# Reading a minibinder design run against Thermonuclease from Oligella urethralis

Target, Thermonuclease: MKIKQVWVLAWALFFSLQVQAAEWIQGKVVGVSDGDTVTVLDAGKQRYRIRLDQIDAPESKQPFGTASKRALSDLIFNRQVKVQLHGKDRYKRYLGTIYVGDTNINLQMVRNGHAWAYQRYLRDKAYQAAEKQAQAERRGLWSQGNAVPPWEWRKPNK

Starting binder: DFYLDVFQNELQKFEQAKQRFASRLSPAQLQEAQQHLQRLQQLEQAYQQASPQERERLMQEMNEALDDIEDFFKDNLDDEEDLDEFMEMMEAAQ

This is the structural model for those sequences.
Amino acid sequence: MKIKQVWVLAWALFFSLQVQAAEWIQGKVVGVSDGDTVTVLDAGKQRYRIRLDQIDAPESKQPFGTASKRALSDLIFNRQVKVQLHGKDRYKRYLGTIYVGDTNINLQMVRNGHAWAYQRYLRDKAYQAAEKQAQAERRGLWSQGNAVPPWEWRKPNK
Amino acid sequence: DFYLDVFQNELQKFEQAKQRFASRLSPAQLQEAQQHLQRLQQLEQAYQQASPQERERLMQEMNEALDDIEDFFKDNLDDEEDLDEFMEMMEAAQ
């Protein structure tokens, strides 16, 4: 093996390891804005506005919006959580996956019929499976048979 | 109280932001900013007087009020340099 190829492989492995490192925060949920947006306050007195990744909850003024917000609040408000972060914009808004202990709260919201599965990639089919189960069992959003997804609700009228 | 310290620091920063960006805002927008600040001040006073159970409920309302005034500035500061300065002020340690 040429020495040049060894250096290229070492660089690629090093770079790959750096890209795979996940960023985590811990803190208390001090606010629930709606069914997929919360605020976490860490020990450093920093407030993090977290958008729950891979789900989409009804808008606040959309039907079921109040119920979805309450469901998330019942799960996590005023509790200590861990959040896996996926990107940060310059306005301190993060996409994240929230855990209480080992429980994935993002997934629980879908499982209980309080949010749609919305996956940026097809990495985690658990969200689609949880949505289908919630639909089959007519949980929350699925109890009345006429749910409008938030991405349709957000479209302009007419 | 840890949350109260955080809230008071944020309130001070928003008061400073209103003063700093006054020339960038219309009279109507300045009046709206003042209404947001008055809401925060009222919530601070209520929190200081509240029982532990009431403080938990107020914390949700106080976070909503902090989010609302933050969004007010983000929506009404059109210049990208002004937005960057505002966000820097909000991240500054006390």

Everything said here about structures and outcomes is computed, not measured: likely, perhaps, but untested.

## 1. Q60V/D67Q

Two replacements on the binder's helix 3, Q60V and D67Q, go in together, and the design scores far below the starting design, which remains the best so far. In the starting design, Q60 packs against the target's G31, V32 and F77 and hydrogen-bonds to the backbone of V32, while D67 forms salt bridges with R47 and R49. The model finds no pose it trusts for the new pair, so there are no new contacts to read. Valine cannot replace glutamine's side-chain hydrogen bond, and neutral Q67 cannot form salt bridges; either loss may contribute.

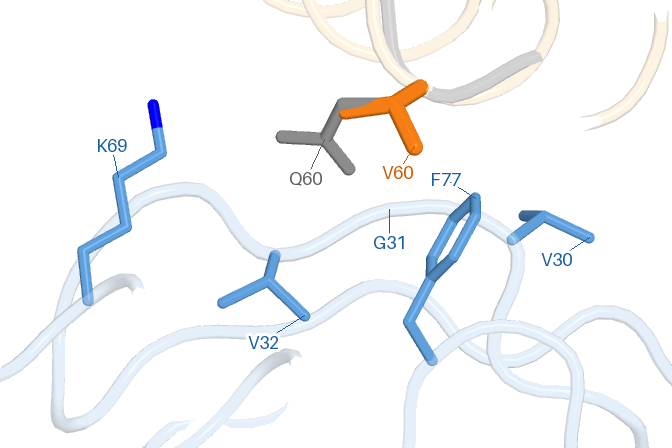
Q60V laid onto the earlier design's pose, with the old side chain in gray, the new one in orange and target residues V30, G31, V32, K69 and F77 in blue. Each close-up shows one of several predicted models, with close polar atoms joined by dashes; a bond that most other predictions lack is treated as absent in the text.

## 2. Q60N/M87G

This design combines Q60N on helix 3 with M87G on helix 4, and it is strongly disfavored by the calculation; neither replacement is kept. N60 still hydrogen-bonds to the backbone of the target's V32 but loses the packing on G31, V32 and F77. G87 has no side chain to pack on Y91, as M87 did. Nearby, the binder's M59 also loses its packing on K28 and N78. A plausible reading is that both new residues are too small to fill their places, though the pair cannot be separated.

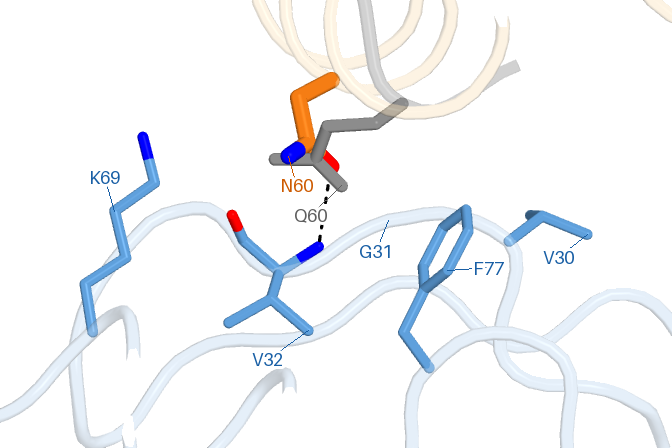
Q60N, with target residues V30, G31, V32, K69 and F77.

## 3. Y3H/E70A

Y3H on helix 1 is paired with E70A on helix 3, and the result falls far below the best design so far, which stands. Y3 packs on the target's V30 and L41, whereas E70 only grazes R47 and Y91. No trustworthy pose emerges for the new design. Histidine is smaller and more polar than tyrosine, which probably suits the hydrophobic pair V30 and L41 less well, but E70A may share the blame.

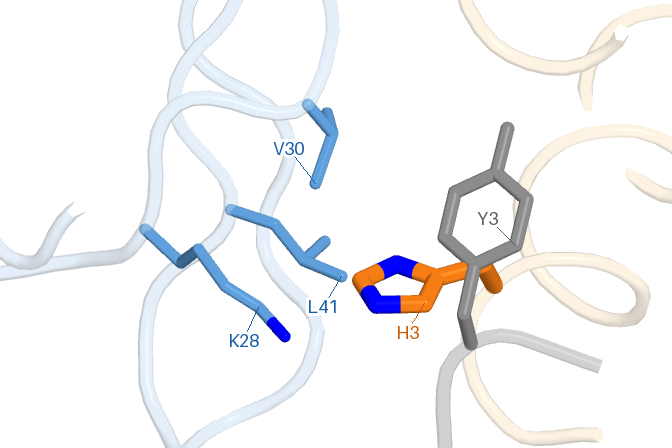
Y3H, with target residues K28, V30 and L41.

## 4. E64G/E91L

With E64G on helix 3 and E91L on helix 4, the design scores about level with the best design so far, and the replacements are not carried forward. E64 makes a salt bridge with the target's K69, and G64 touches nothing steadily. L91 packs on K92 just as E91 did. The salt bridge to K69 therefore seems to add little to the computed result, unless E91L quietly offsets its loss.

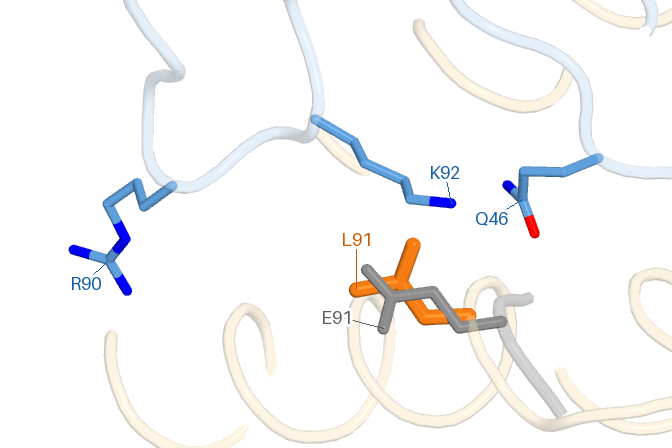
E91L, with target residues Q46, R90 and K92.

## 5. F2Y/E70Q

F2Y, near the start of helix 1, and E70Q, on helix 3, together score far below the best design so far, which is unchanged. The contacts at position 2 look good on paper: Y2 keeps F2's packing on the target's L41, A43 and K45, and adds hydrogen bonds to the backbone of D42, A43 and K45. Elsewhere, D67 loses its salt bridge with R49, and K74 its hydrogen bond to the backbone of Y91. Q70 gives up a negative charge near arginines, which may matter, but the contacts do not settle which replacement does the harm.

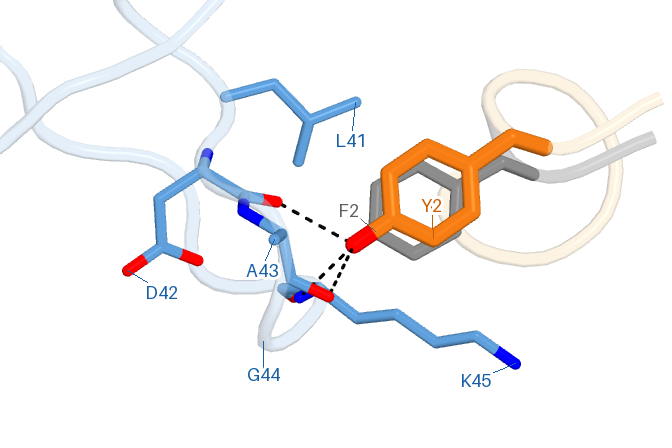
F2Y, with target residues L41, D42, A43, G44 and K45.

## 6. E10R

A single replacement on helix 1, E10R, is heavily disfavored by the calculation, so E10 stays. E10 forms a salt bridge with the target's R47. With arginine there, the model offers no pose worth trusting. Like charges are the likely reason: R10 would face R47 with a positive charge where a negative one had paired with it.

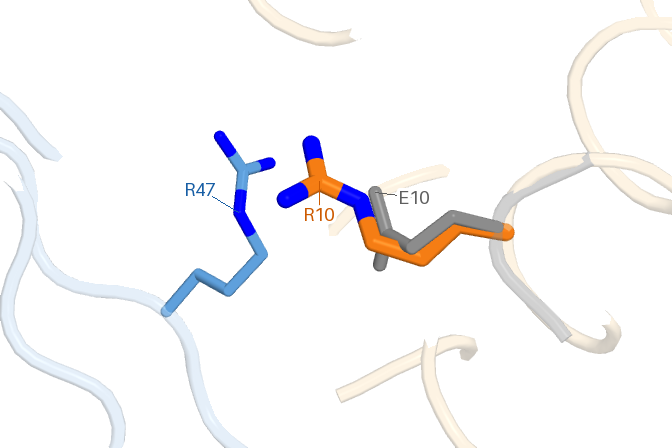
E10R laid onto the earlier design's pose, with target residue R47.

## 7. E64L/L66K

Here helix 3 takes E64L and L66K, and the design scores far below the best so far; both are dropped. E64 pairs with the target's K69, and L66 packs on R47. The modelled pose is no longer reliable. K66 would bring a positive charge towards R47, a probable source of repulsion, and L64 cannot form E64's salt bridge. Since losing that bridge cost little alongside E91L, L66K is the stronger suspect, not a proven one.

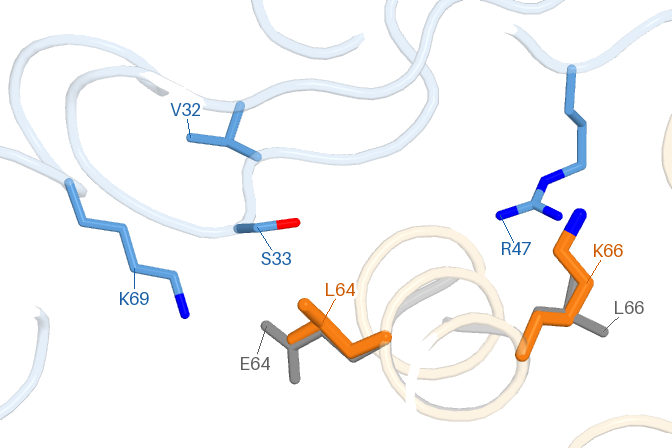
E64L and L66K laid onto the earlier design's pose, with target residues V32, S33, R47 and K69.

## 8. F2H

F2H, tried alone on helix 1, lands far below the best design so far, and F2 is retained. H2 still packs on the target's L41 and K45 and gains a hydrogen bond to the backbone of D42, but it loses A43. Further along the interface, the binder's M59 loses its packing on K28, F77 and N78. The likely issue is polarity: histidine is a poorer match than phenylalanine for a greasy contact, and one hydrogen bond does not make up for it.

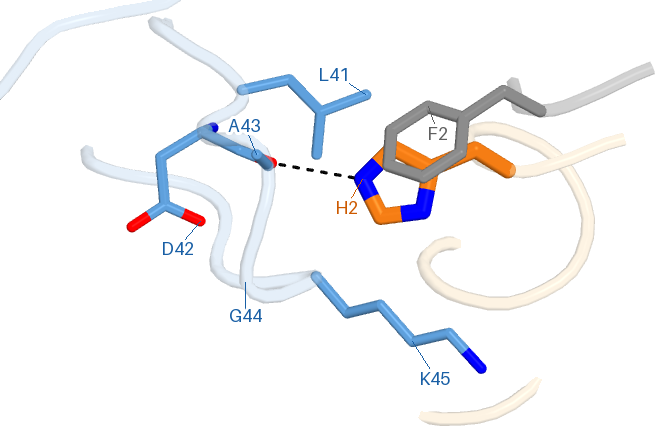
F2H, with target residues L41, D42, A43, G44 and K45.

## 9. D71E/E80Q

D71E on helix 3 and E80Q on helix 4 make a design that the calculation places far below the best so far, which holds. D71 has a salt bridge with the target's R49; E71, although equally charged, finds no steady partner. E80 has one with R90, and the neutral Q80 merely brushes it. K74 also loses its hydrogen bond to the backbone of Y91. Weaker charge pairing with the target's arginines is a reasonable explanation, with the two contributions unresolved.

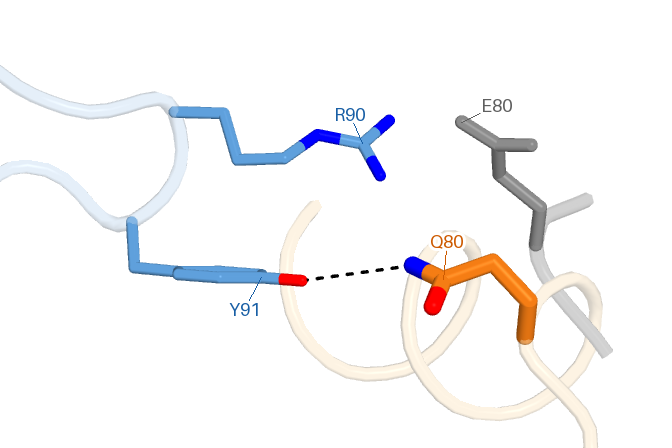
E80Q, with target residues R90 and Y91.

## 10. N63T

N63T, a lone replacement on helix 3, scores above the starting design and becomes the best design so far. N63 packs on the target's V30, G31 and T39 and hydrogen-bonds to T39 and R47. T63 keeps all of that packing and exchanges those hydrogen bonds for one to the backbone of V30. Around it, E10 now also packs on R47, D67 hydrogen-bonds to T39, and E91 forms a salt bridge with K92. Threonine probably suits this spot because it is compact and partly nonpolar, yet can still hydrogen-bond.

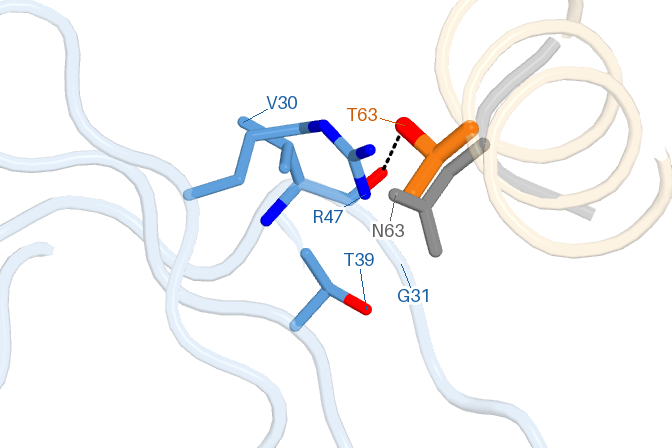
N63T, with target residues V30, G31, T39 and R47.

## 11. Y3V

On helix 1 of the N63T design, Y3V scores below the best design so far, and Y3 is kept. Y3 now packs on the target's V30. V3 loses that contact and only skims K28. Valine is nonpolar but much smaller than tyrosine, so size is the likely shortfall.

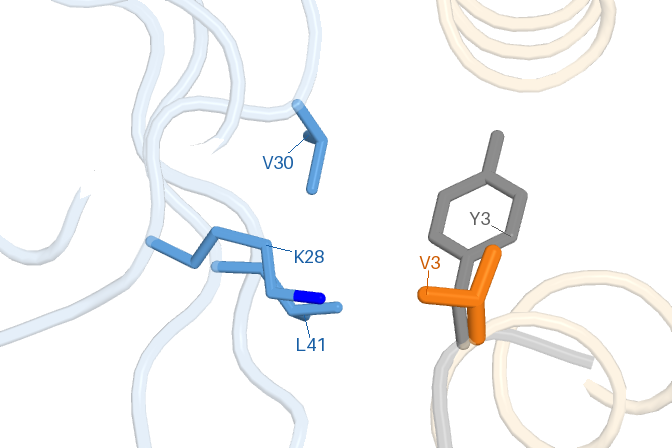
Y3V, with target residues K28, V30 and L41.

## 12. Q60W

Q60W, alone on helix 3, is strongly disfavored by the calculation and is not adopted. W60 keeps the hydrogen bond to the backbone of the target's V32 and the packing on F77. It loses G31 but gains packing on V32, K69 and S73, while the binder's D5 picks up a salt bridge with K45. More contact does not mean a better score here; tryptophan's bulk may be the problem, though the contact list does not show it directly.

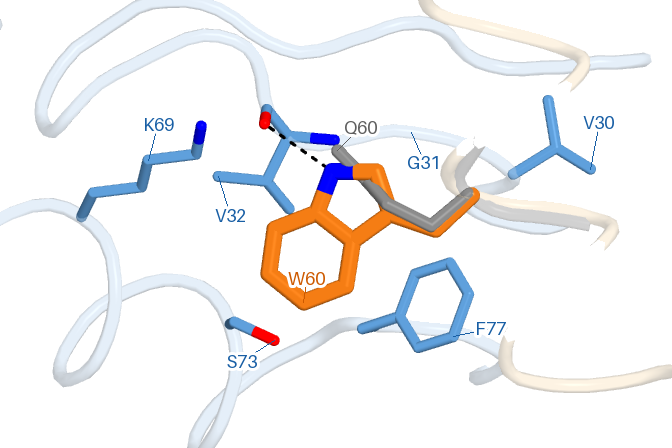
Q60W, with target residues V30, G31, V32, K69, S73 and F77.

## 13. D67N/M87L

D67N on helix 3 and M87L on helix 4 give a design that scores above the best so far, and both are carried forward with N63T. D67 has salt bridges with the target's R47 and R49 and a hydrogen bond to T39. N67 gives up the salt bridges but hydrogen-bonds to both T39 and R47 and still packs on R49. L87 packs on K92, as M87 did, and the binder's L83 now packs on R90. Asparagine's polar side chain evidently can serve here without a charge, but the contacts do not say which replacement brings the gain.

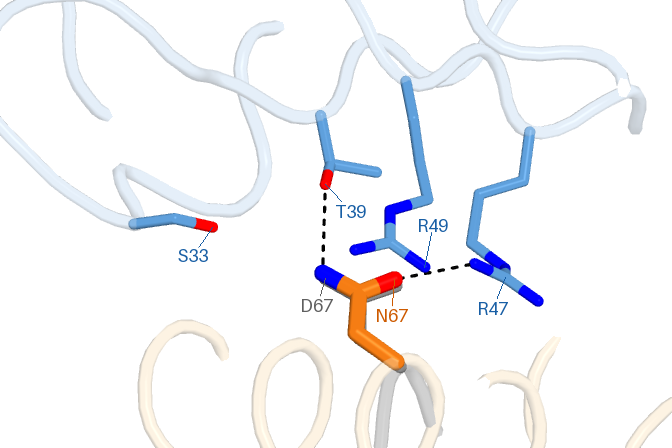
D67N, with target residues S33, T39, R47 and R49.

## 14. E10D/M59E

E10D on helix 1 and M59E on helix 3 together score far below the best design so far, which stays in place. The whole pose shifts. D10 leaves R47 for the target's Y118 and R120, and E59 has no steady contact where M59 packed on K28, V30, F77 and N78. Placing a charge where a nonpolar side chain had packed is the likelier fault, but E10D is not cleared.

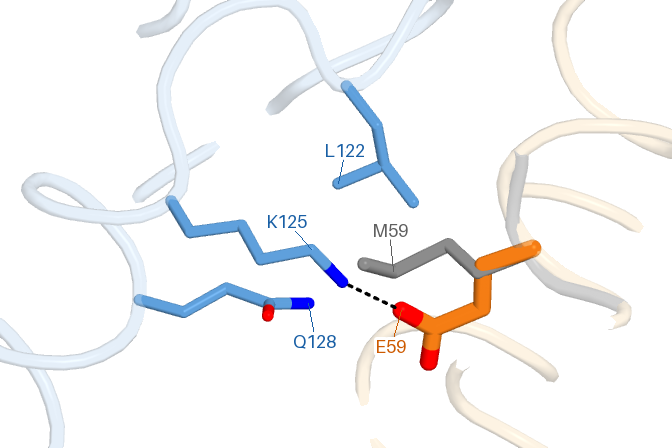
M59E, with the old binder laid onto the new pose and target residues L122, K125 and Q128.

## 15. F2E/E10P

F2E and E10P, both on helix 1, score below the best design so far and are set aside. F2's packing on the target's L41, A43 and K45 disappears, leaving E2 just touching D42. P10 loses the salt bridge with R47 and hardly meets it. V6 gains packing on R47, while L87 loses K92. A charged residue in F2's nonpolar role and an uncharged one in E10's both look like poor chemical matches.

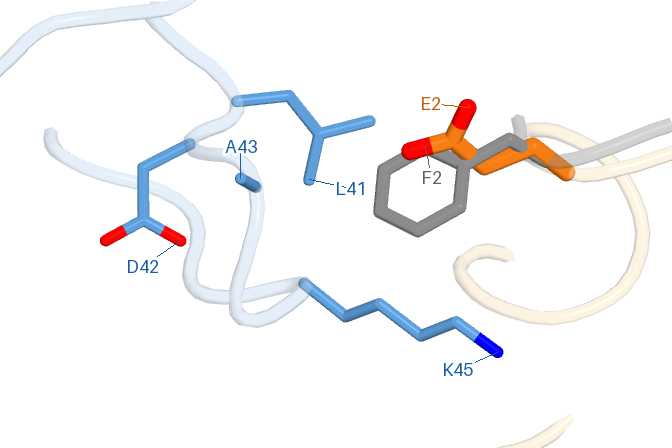
F2E, with target residues L41, D42, A43 and K45.

## 16. N67R/L87K

N67R on helix 3 and L87K on helix 4 are strongly disfavored by the calculation, so N67 and L87 remain. N67 hydrogen-bonds to the target's T39 and R47 and packs on R49; L87 packs on K92. No dependable pose is found for the new pair. Both replacements add positive charge beside positive target residues, so repulsion is a fair inference.

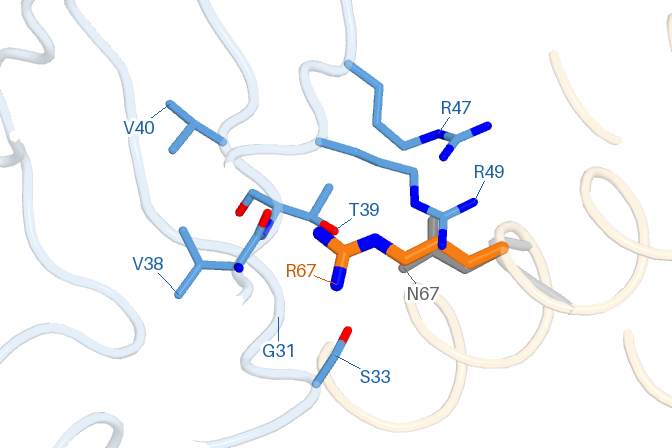
N67R laid onto the earlier design's pose, with target residues G31, S33, V38, T39, V40, R47 and R49.

## 17. Q94W

Q94W, at the binder's C-terminal end, scores about the same as the best design so far and is not adopted. Q94 has no steady contact, while W94 packs on the target's K45. The added contact brings no clear computed benefit, and the contacts do not explain why.

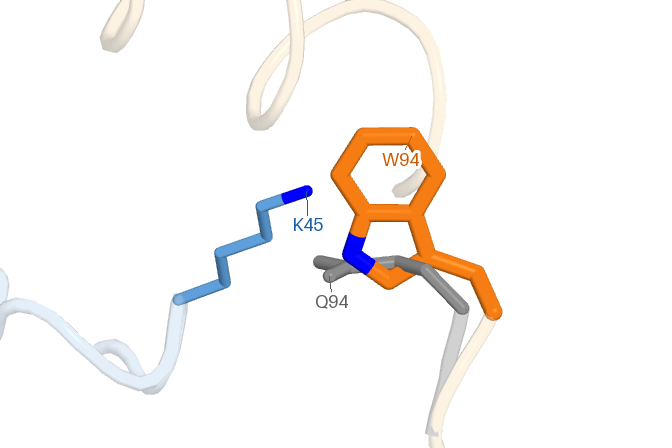
Q94W, with target residue K45.

## The best design overall

The best design is the one carrying N63T/D67N/M87L. It scores far above the starting design, with a confidently modelled interface.

Final binder: DFYLDVFQNELQKFEQAKQRFASRLSPAQLQEAQQHLQRLQQLEQAYQQASPQERERLMQEMTEALNDIEDFFKDNLDDEEDLDEFLEMMEAAQ

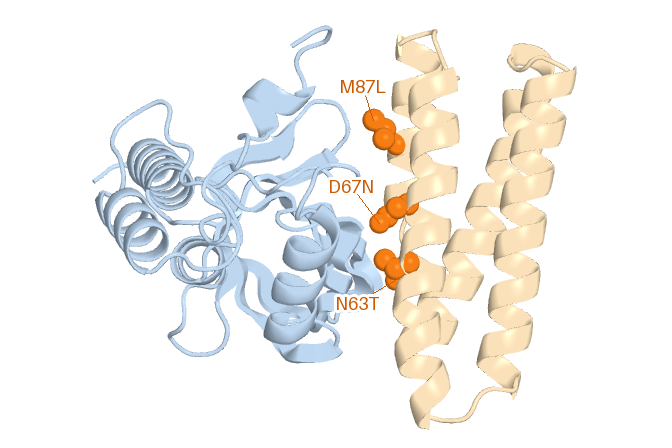
The whole final complex, with the target in pale blue, the binder in pale orange and the side chains that differ from the start as orange spheres.

## What this target wants from a binder

The predictions favor a nonpolar strip flanked by negative charge. At position 2, phenylalanine against L41, A43 and K45 outscores every design with a more polar residue there, most clearly histidine, which was tested alone. Position 3 favors tyrosine's size against V30, and M59 looks best left nonpolar, though its only test came with E10D.

On helix 3, Q60 appears closely fitted: tryptophan fails alone, and valine and asparagine fail in pairs. Position 63 favors compact, polar threonine, the clearest single gain. Position 67 accepts asparagine in a winning pair, so a charge is not essential there.

The target's R47, R49 and R90 favor acidic partners at E10, D71 and E80, although only E10R was tested alone. Positive charge facing these arginines, or K92, is best avoided. Position 87 seems to prefer a nonpolar side chain such as leucine. Positions 64, 91 and 94 look more forgiving, but E64G and E91L were only tested together.

Finally, extra contacts are no guarantee: F2H and Q60W both gain some and still score far lower.